The target is a uracil-DNA glycosylase from Streptosporangiaceae: MLRDPNICDACARLRLRRNREAATSLDLWIPHCEAFPDRVPDEIFLGGFDHRAAYPGDGGIRFAPREGAEDALRLYEERIGAV

The starting design is a 73-residue minibinder: NNDARSAEEVQRDIALRRVMYYIRKDDDEALRLIRKMSRSDRRELLKNLRAKLKISTSKKYRRIYRKYIRILQ

The predicted pose of the binder on its target:
Amino acid sequence: MLRDPNICDACARLRLRRNREAATSLDLWIPHCEAFPDRVPDEIFLGGFDHRAAYPGDGGIRFAPREGAEDALRLYEERIGAV
Amino acid sequence: NNDARSAEEVQRDIALRRVMYYIRKDDDEALRLIRKMSRSDRRELLKNLRAKLKISTSKKYRRIYRKYIRILQ
Repeated sequence: MLRDPNICDACARLRLRRNREAATSLDLWIPHCEAFPDRVPDEIFLGGFDHRAAYPGDGGIRFAPREGAEDALRLYEERIGAV
Repeated sequence: NNDARSAEEVQRDIALRRVMYYIRKDDDEALRLIRKMSRSDRRELLKNLRAKLKISTSKKYRRIYRKYIRILQ
């Protein structure tokens, strides 16, 4: 498995846009959503903060499960040890 | 071509970005993730660390990048 899942993998709000100014493959994709129209904070997208809880600046907009992402959410829950 | 990048390639790029996130924090999570990486992914990470070191003016980040370059060599 290439990486641990994050809650955003199962979120209906997540979008990825291509960063046309990227200098390396590490910077190609910018995560954004309704809560963070410009860019999802790295602490959420990369650092494991579970956006079912409030995060400064989210305007009260949080994780919403995406239809068809049941496997992604199950994998996430198993990884964090939730039953 | 680049526009037809597979979902697996996108997920790998994001995963490498996550490792770099923890490296910049000098968090032991970076070491856990590095231990699970393939040789190919470690080479890509090393290439990016060297690129970051070349352009960084931060004494803190330069020290961190040199630390992880030594770990990955």

The site includes the target's N-terminal stretch, Met1 to Asp4, a loop carrying Ser25 and Leu26, the nearby strand residue Trp29, and a helix bearing Phe45 and Leu46. The binder meets it mainly with helix 1, helped by helices 2 and 3. All structures here are predictions, and each effect on binding is computed from them rather than measured. Every trial modifies the parent, meaning the best design so far.

## Trial 1

Problem: What does D13L/Y21I, which puts two aliphatic side chains into helix 1, do?

Solution: It is predicted to impair binding severely, and no reliable complex emerges. Binder Asp13 only grazes the target, whereas Tyr21 lies against target Asp42, Leu46 and Gly47, so losing the ring is the likelier cause.

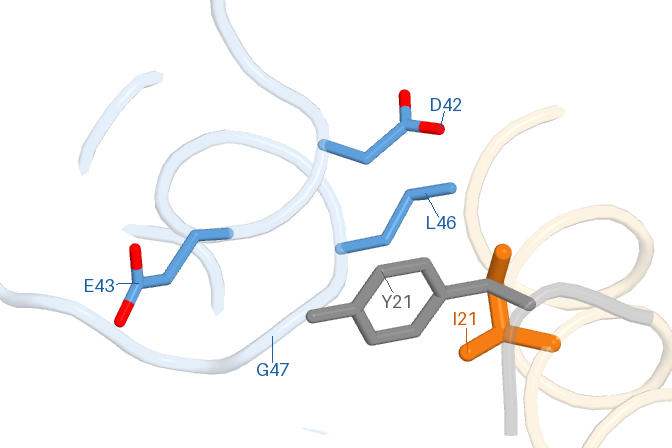
Y21I near target Asp42, Glu43, Leu46 and Gly47, with the old side chain gray, the new one orange and target residues blue. Each close-up shows one of several predicted models, with close polar atoms joined by dashes; only those that persist from model to model count as bonds in the text.

## Trial 2

Problem: How do two new leucines in helix 1, A15L/R18L, fare?

Solution: Predicted affinity holds about level, and the parent stays. Binder Arg18 gives up a salt bridge to target Asp4 and a hydrogen bond to the Leu46 backbone. The leucines rest against target Met1, Arg3 and Leu46, which may compensate.

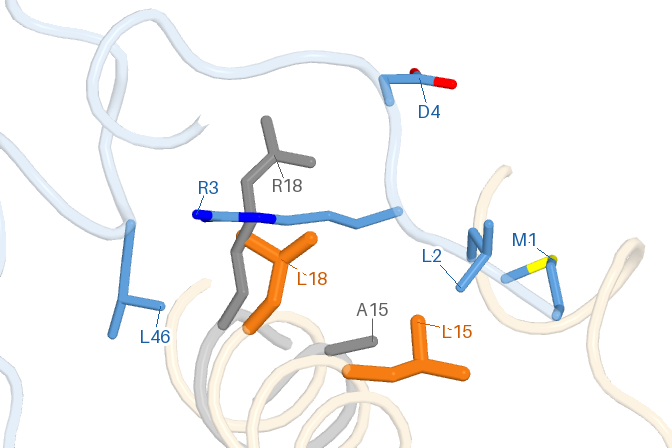
A15L/R18L beside target Met1, Arg3, Asp4 and Leu46.

## Trial 3

Problem: What follows when D13I/R17A removes two charges from helix 1?

Solution: The modelled interaction gets stronger, and this becomes the parent. Binder Ile13 packs against target Leu26 and Trp29, which aspartate hardly reached. Binder Ala17 loses a hydrogen bond to the target's Trp29 backbone but keeps touching Leu46, and probably relieves repulsion from target Arg39. The pose also shifts, letting binder Asn48 bond to the backbone of target Ser25 and Leu26.

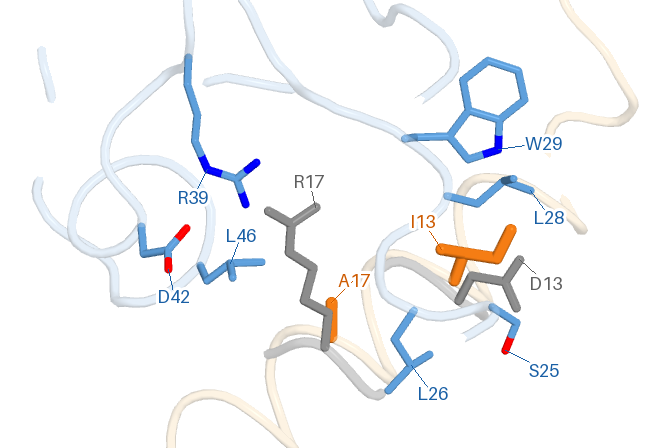
D13I/R17A with target Leu26, Trp29, Arg39 and Leu46.

## Trial 4

Problem: Does reshaping two nonpolar residues of helix 1 with I13V/L16I matter?

Solution: The pair is computed to be roughly neutral and is not kept. Both binder positions still touch target Leu26. The shorter Val13 no longer reaches target Trp29, apparently at little cost.

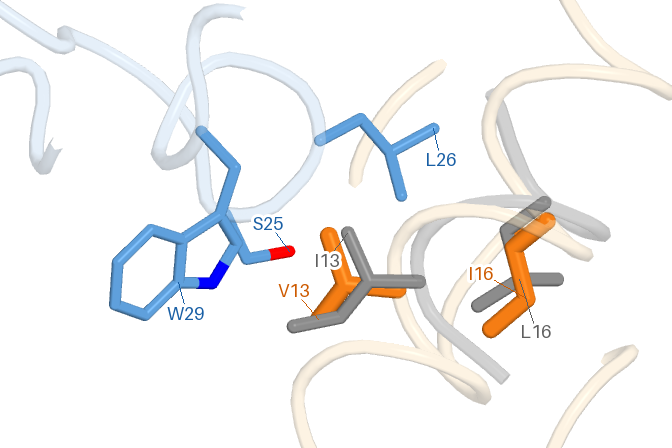
I13V/L16I near target Ser25, Leu26 and Trp29.

## Trial 5

Problem: What is the effect of A4G/N48D, in the binder's opening loop and helix 3?

Solution: Predicted affinity falls. Binder position 4 has no lasting contact either way. Binder Asp48 keeps a hydrogen bond to target Ser25 but loses those to Thr24 and the loop backbone, plausibly because a carboxylate cannot donate hydrogen bonds as an amide does.

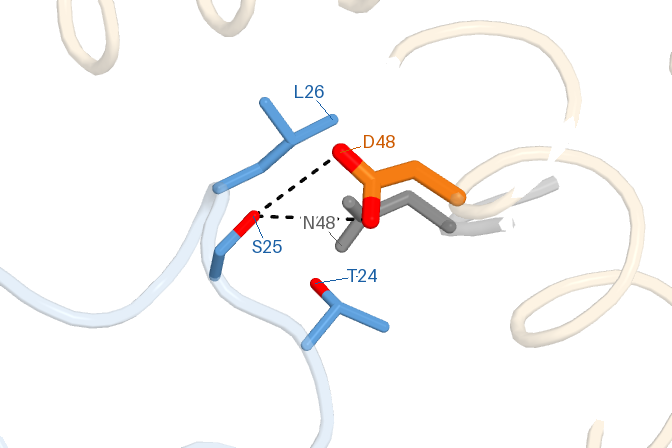
N48D beside target Thr24, Ser25 and Leu26.

## Trial 6

Problem: N1Y/E44Q adds a ring at the N-terminus and removes a charge from helix 3. What happens?

Solution: The change is computed to be unfavorable. Binder Tyr1 merely brushes target Leu16, while Gln44 loses the glutamate's hydrogen bond to target Ser25. Binder Asn48 also loses its backbone partners, suggesting a looser hold on that loop.

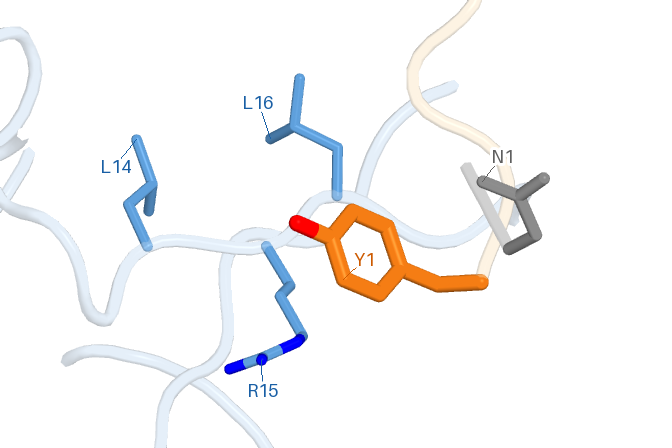
N1Y near target Leu14, Arg15 and Leu16.

## Trial 7

Problem: How does helix 1 respond when A17I/Y21S enlarges one side chain and shrinks another?

Solution: The modelled interaction gets much weaker, with no trustworthy placement of the binder. Serine probably cannot cover target Asp42, Leu46 and Gly47 as tyrosine does, and isoleucine may crowd the spot where alanine meets target Leu46.

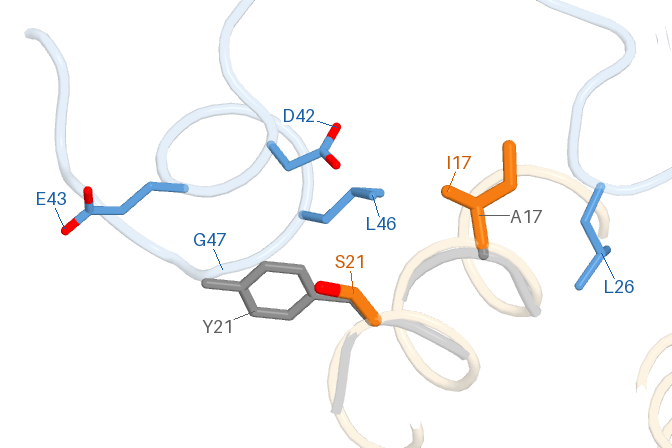
A17I/Y21S laid onto the parent's pose, with target Leu26, Asp42, Leu46 and Gly47.

## Trial 8

Problem: What about A17L/Y22R, also in helix 1?

Solution: It is predicted to impair binding. Binder Leu17 adds contact with target Leu26, and Arg22 trades a hydrogen bond to the target's Gly47 backbone for a salt bridge with Asp4. However, binder Met20 leaves target Leu26, and binder Arg18 and Asn48 lose bonds to the target backbone. These losses seem to outweigh the gains.

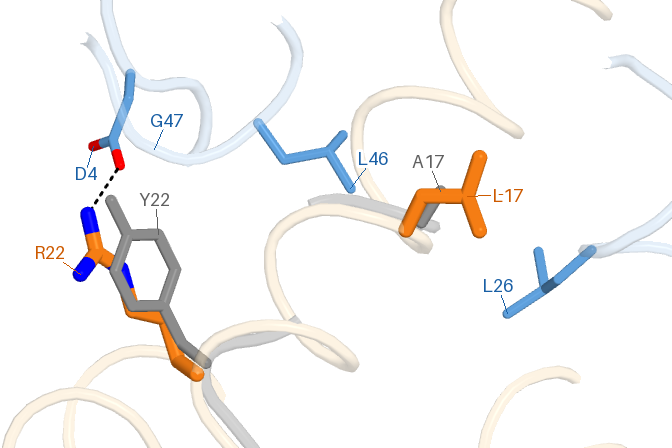
A17L/Y22R with target Asp4, Leu26, Leu46 and Gly47.

## Trial 9

Problem: What comes of placing phenylalanines in helices 2 and 3 with R32F/N48F?

Solution: Predicted affinity falls sharply, and the binder finds no dependable pose. Binder Arg32 has no steady contact in this parent, but Asn48 bonds to target Thr24, Ser25 and Leu26. A bulky ring cannot form those hydrogen bonds, making N48F the more probable cause.

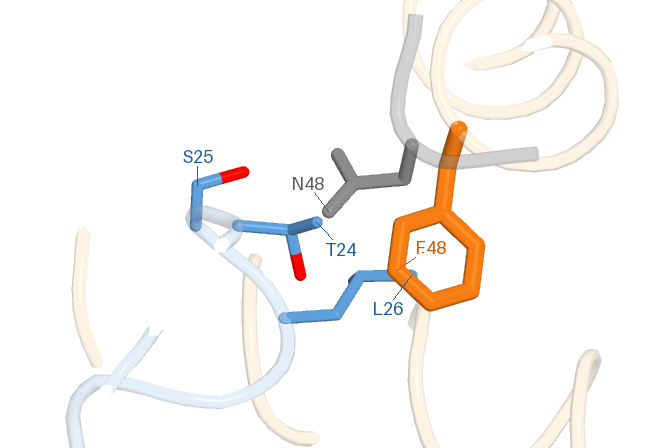
N48F near target Thr24, Ser25 and Leu26.

## Trial 10

Problem: Q11M/R18Q brings a methionine and a neutral amide into helix 1. How does it fare?

Solution: Predicted affinity rises greatly, giving a new parent. Binder Gln18 gives up arginine's bond to the target's Leu46 backbone, but nestles among Arg3, Asp4 and Leu46 and bonds to the Asp4 backbone. Binder Met11 only skims target Met1 and Leu2, while binder Ala15 and Leu16 now reach Met1. A closer fit to the target's N-terminus may explain the pair's gain.

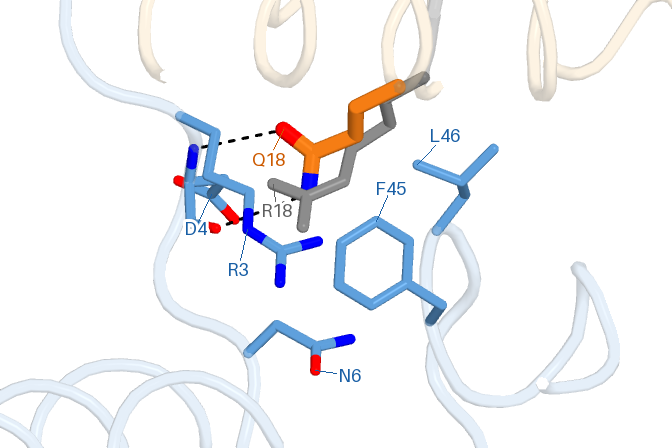
R18Q among target Arg3, Asp4, Phe45 and Leu46.

## Trial 11

Problem: What do two aromatic residues in helix 1, L16Y/M20W, do?

Solution: They are computed to be highly unfavorable. Both rings touch target Leu26, but binder Ile13 and Asn48 lose it, and Asn48 also releases target Ser25. Binder position 16 parts from target Met1. The added bulk may push the target loop away from its other partners.

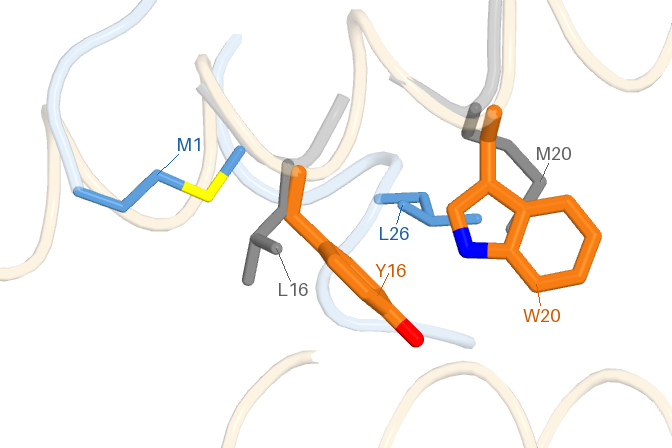
L16Y/M20W beside target Met1 and Leu26.

## Trial 12

Problem: How does I13S/A51L, in helices 1 and 3, compare with the parent?

Solution: The modelled interaction is essentially unchanged, so the parent remains. Binder Ser13 replaces packing against target Leu26 and Trp29 with a bond to the Ser25 backbone and contact with Leu28, apparently an even exchange. Binder position 51 barely reaches target Thr24 either way.

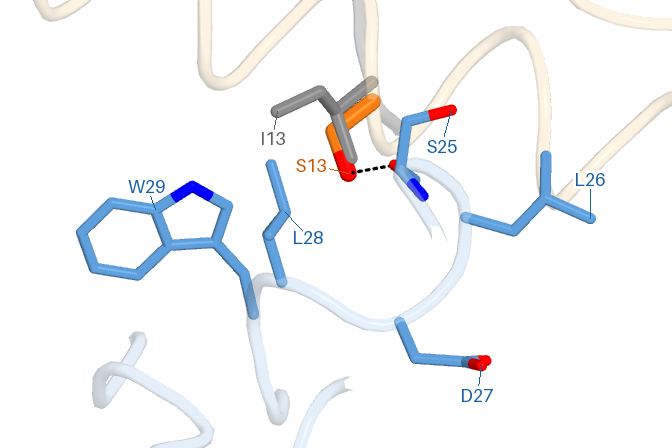
I13S with target Ser25, Leu26, Leu28 and Trp29.

## Trial 13

Problem: Y21K/K52N adds a lysine to helix 1 and takes one from helix 3. What results?

Solution: The pair is predicted to impair binding heavily. The binder sits differently, and Lys21 keeps none of tyrosine's contacts with target Asp42, Glu43, Leu46 and Gly47, despite its complementary charge. Binder position 52 loses its salt bridge to target Asp27, bonding instead to the Leu2 backbone. Either loss could contribute.

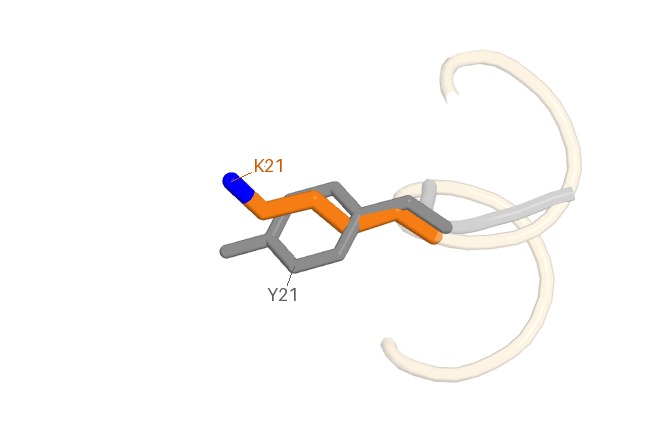
Y21K with the old binder laid onto the new pose and no target residue near enough to draw.

## Trial 14

Problem: What if V19Y/Y21I moves a tyrosine two places along helix 1?

Solution: Predicted affinity falls steeply, and no convincing complex forms. Binder Val19 only grazes target Met1. Residues two apart face nearly opposite sides of a helix, so Tyr19 is unlikely to replace Tyr21 against target Leu46 and its neighbors.

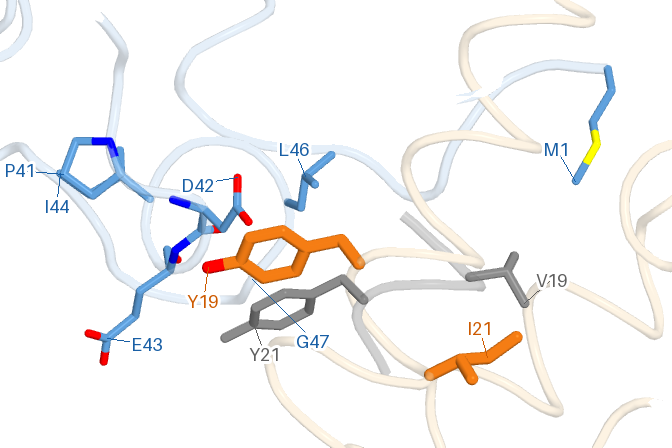
V19Y/Y21I laid onto the parent's pose, with target Met1, Asp42, Glu43, Leu46 and Gly47.

## Trial 15

Problem: What does A15E/E29H, adding an acid to helix 1 and removing one from helix 2, do?

Solution: The modelled interaction gets weaker. Binder Glu15 retains alanine's contacts with target Met1 and Arg3, and His29 turns a like-charge encounter with target Asp4 into a hydrogen bond. Yet binder Arg32 loses its salt bridge to Asp4, and binder Tyr21 slips off target Glu43, which may cost more.

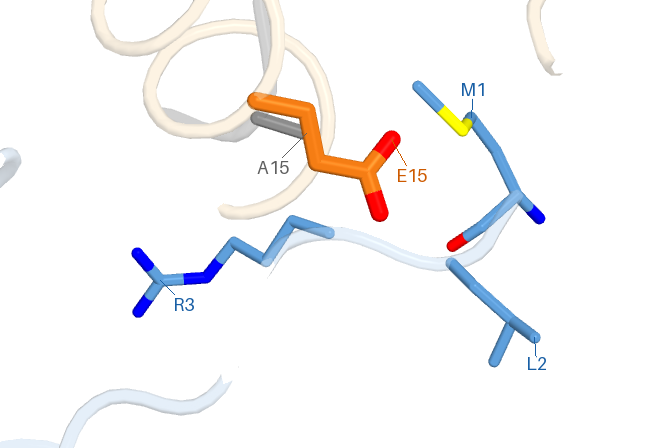
A15E near target Met1, Leu2 and Arg3.

## Trial 16

Problem: How does R5Y/N48D, in the opening loop and helix 3, turn out?

Solution: It is computed to be favorable and is carried forward. Binder Arg5 has no stable contact, whereas Tyr5 lies against target Arg18, Leu28 and Trp29, the likely source of the gain. Binder Asp48 preserves the bond to target Ser25 and contact with Leu26. Asn48 in this parent already lacks the extra bonds lost in trial 5, so aspartate may now cost less.

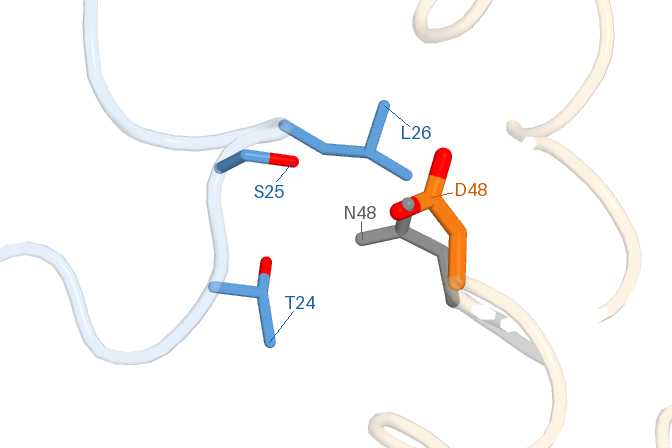
N48D with target Thr24, Ser25 and Leu26.

## Trial 17

Problem: What happens with Y5R/V10A, which restores the loop arginine and trims a helix 1 residue?

Solution: Predicted affinity falls. Binder Ala10 still touches target Trp29, but Arg5 abandons target Arg18, Leu28 and Trp29. This supports a role for the tyrosine, although the smaller alanine may contribute.

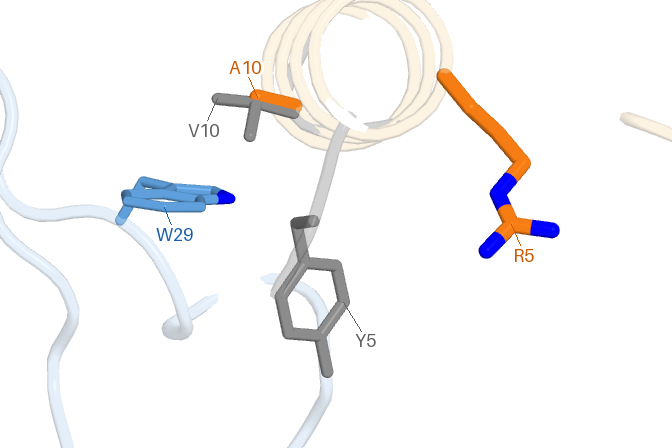
Y5R/V10A near target Trp29, with the old binder laid onto the new pose.

## What this target wants

The best design comes from trial 16 and carries R5Y/Q11M/D13I/R17A/R18Q/N48D. Its modelled interface is confident, and its predicted binding is far stronger than the starting design's.

Its sequence is: NNDAYSAEEVMRIIALAQVMYYIRKDDDEALRLIRKMSRSDRRELLKDLRAKLKISTSKKYRRIYRKYIRILQ

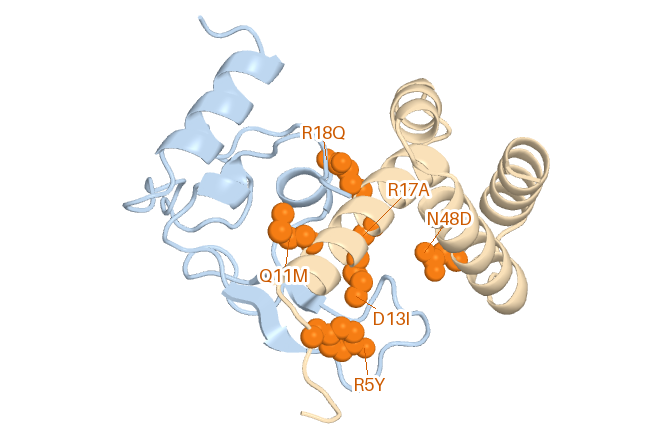
The final complex, with the target pale blue, the binder pale orange and side chains that differ from the start as orange spheres.

The predictions favor a largely uncharged face on helix 1 with an aromatic residue toward each end. Binder Tyr21 covers target Asp42, Glu43, Leu46 and Gly47, and every variant replacing it fares far worse. In the preceding loop, binder Tyr5 covers the patch around target Trp29. Between them, binder Ile14 meets target Phae45's hydrophobic ring, small Ala17 sits against target Leu46, and neutral Gln18 bonds to the target's Asp4 backbone. Binder position 13 appears tolerant, accepting isoleucine, valine or serine.

Around this core, the predictions favor a compact polar residue at binder position 48 for target Ser25, and basic residues at binder positions 32 and 52 for target Asp4 and Asp27. They disfavor large rings at binder positions 16, 20 and 48 around target Leu26, and bulkier side chains at 17. Because the substitutions come in pairs, each single-position preference remains an inference.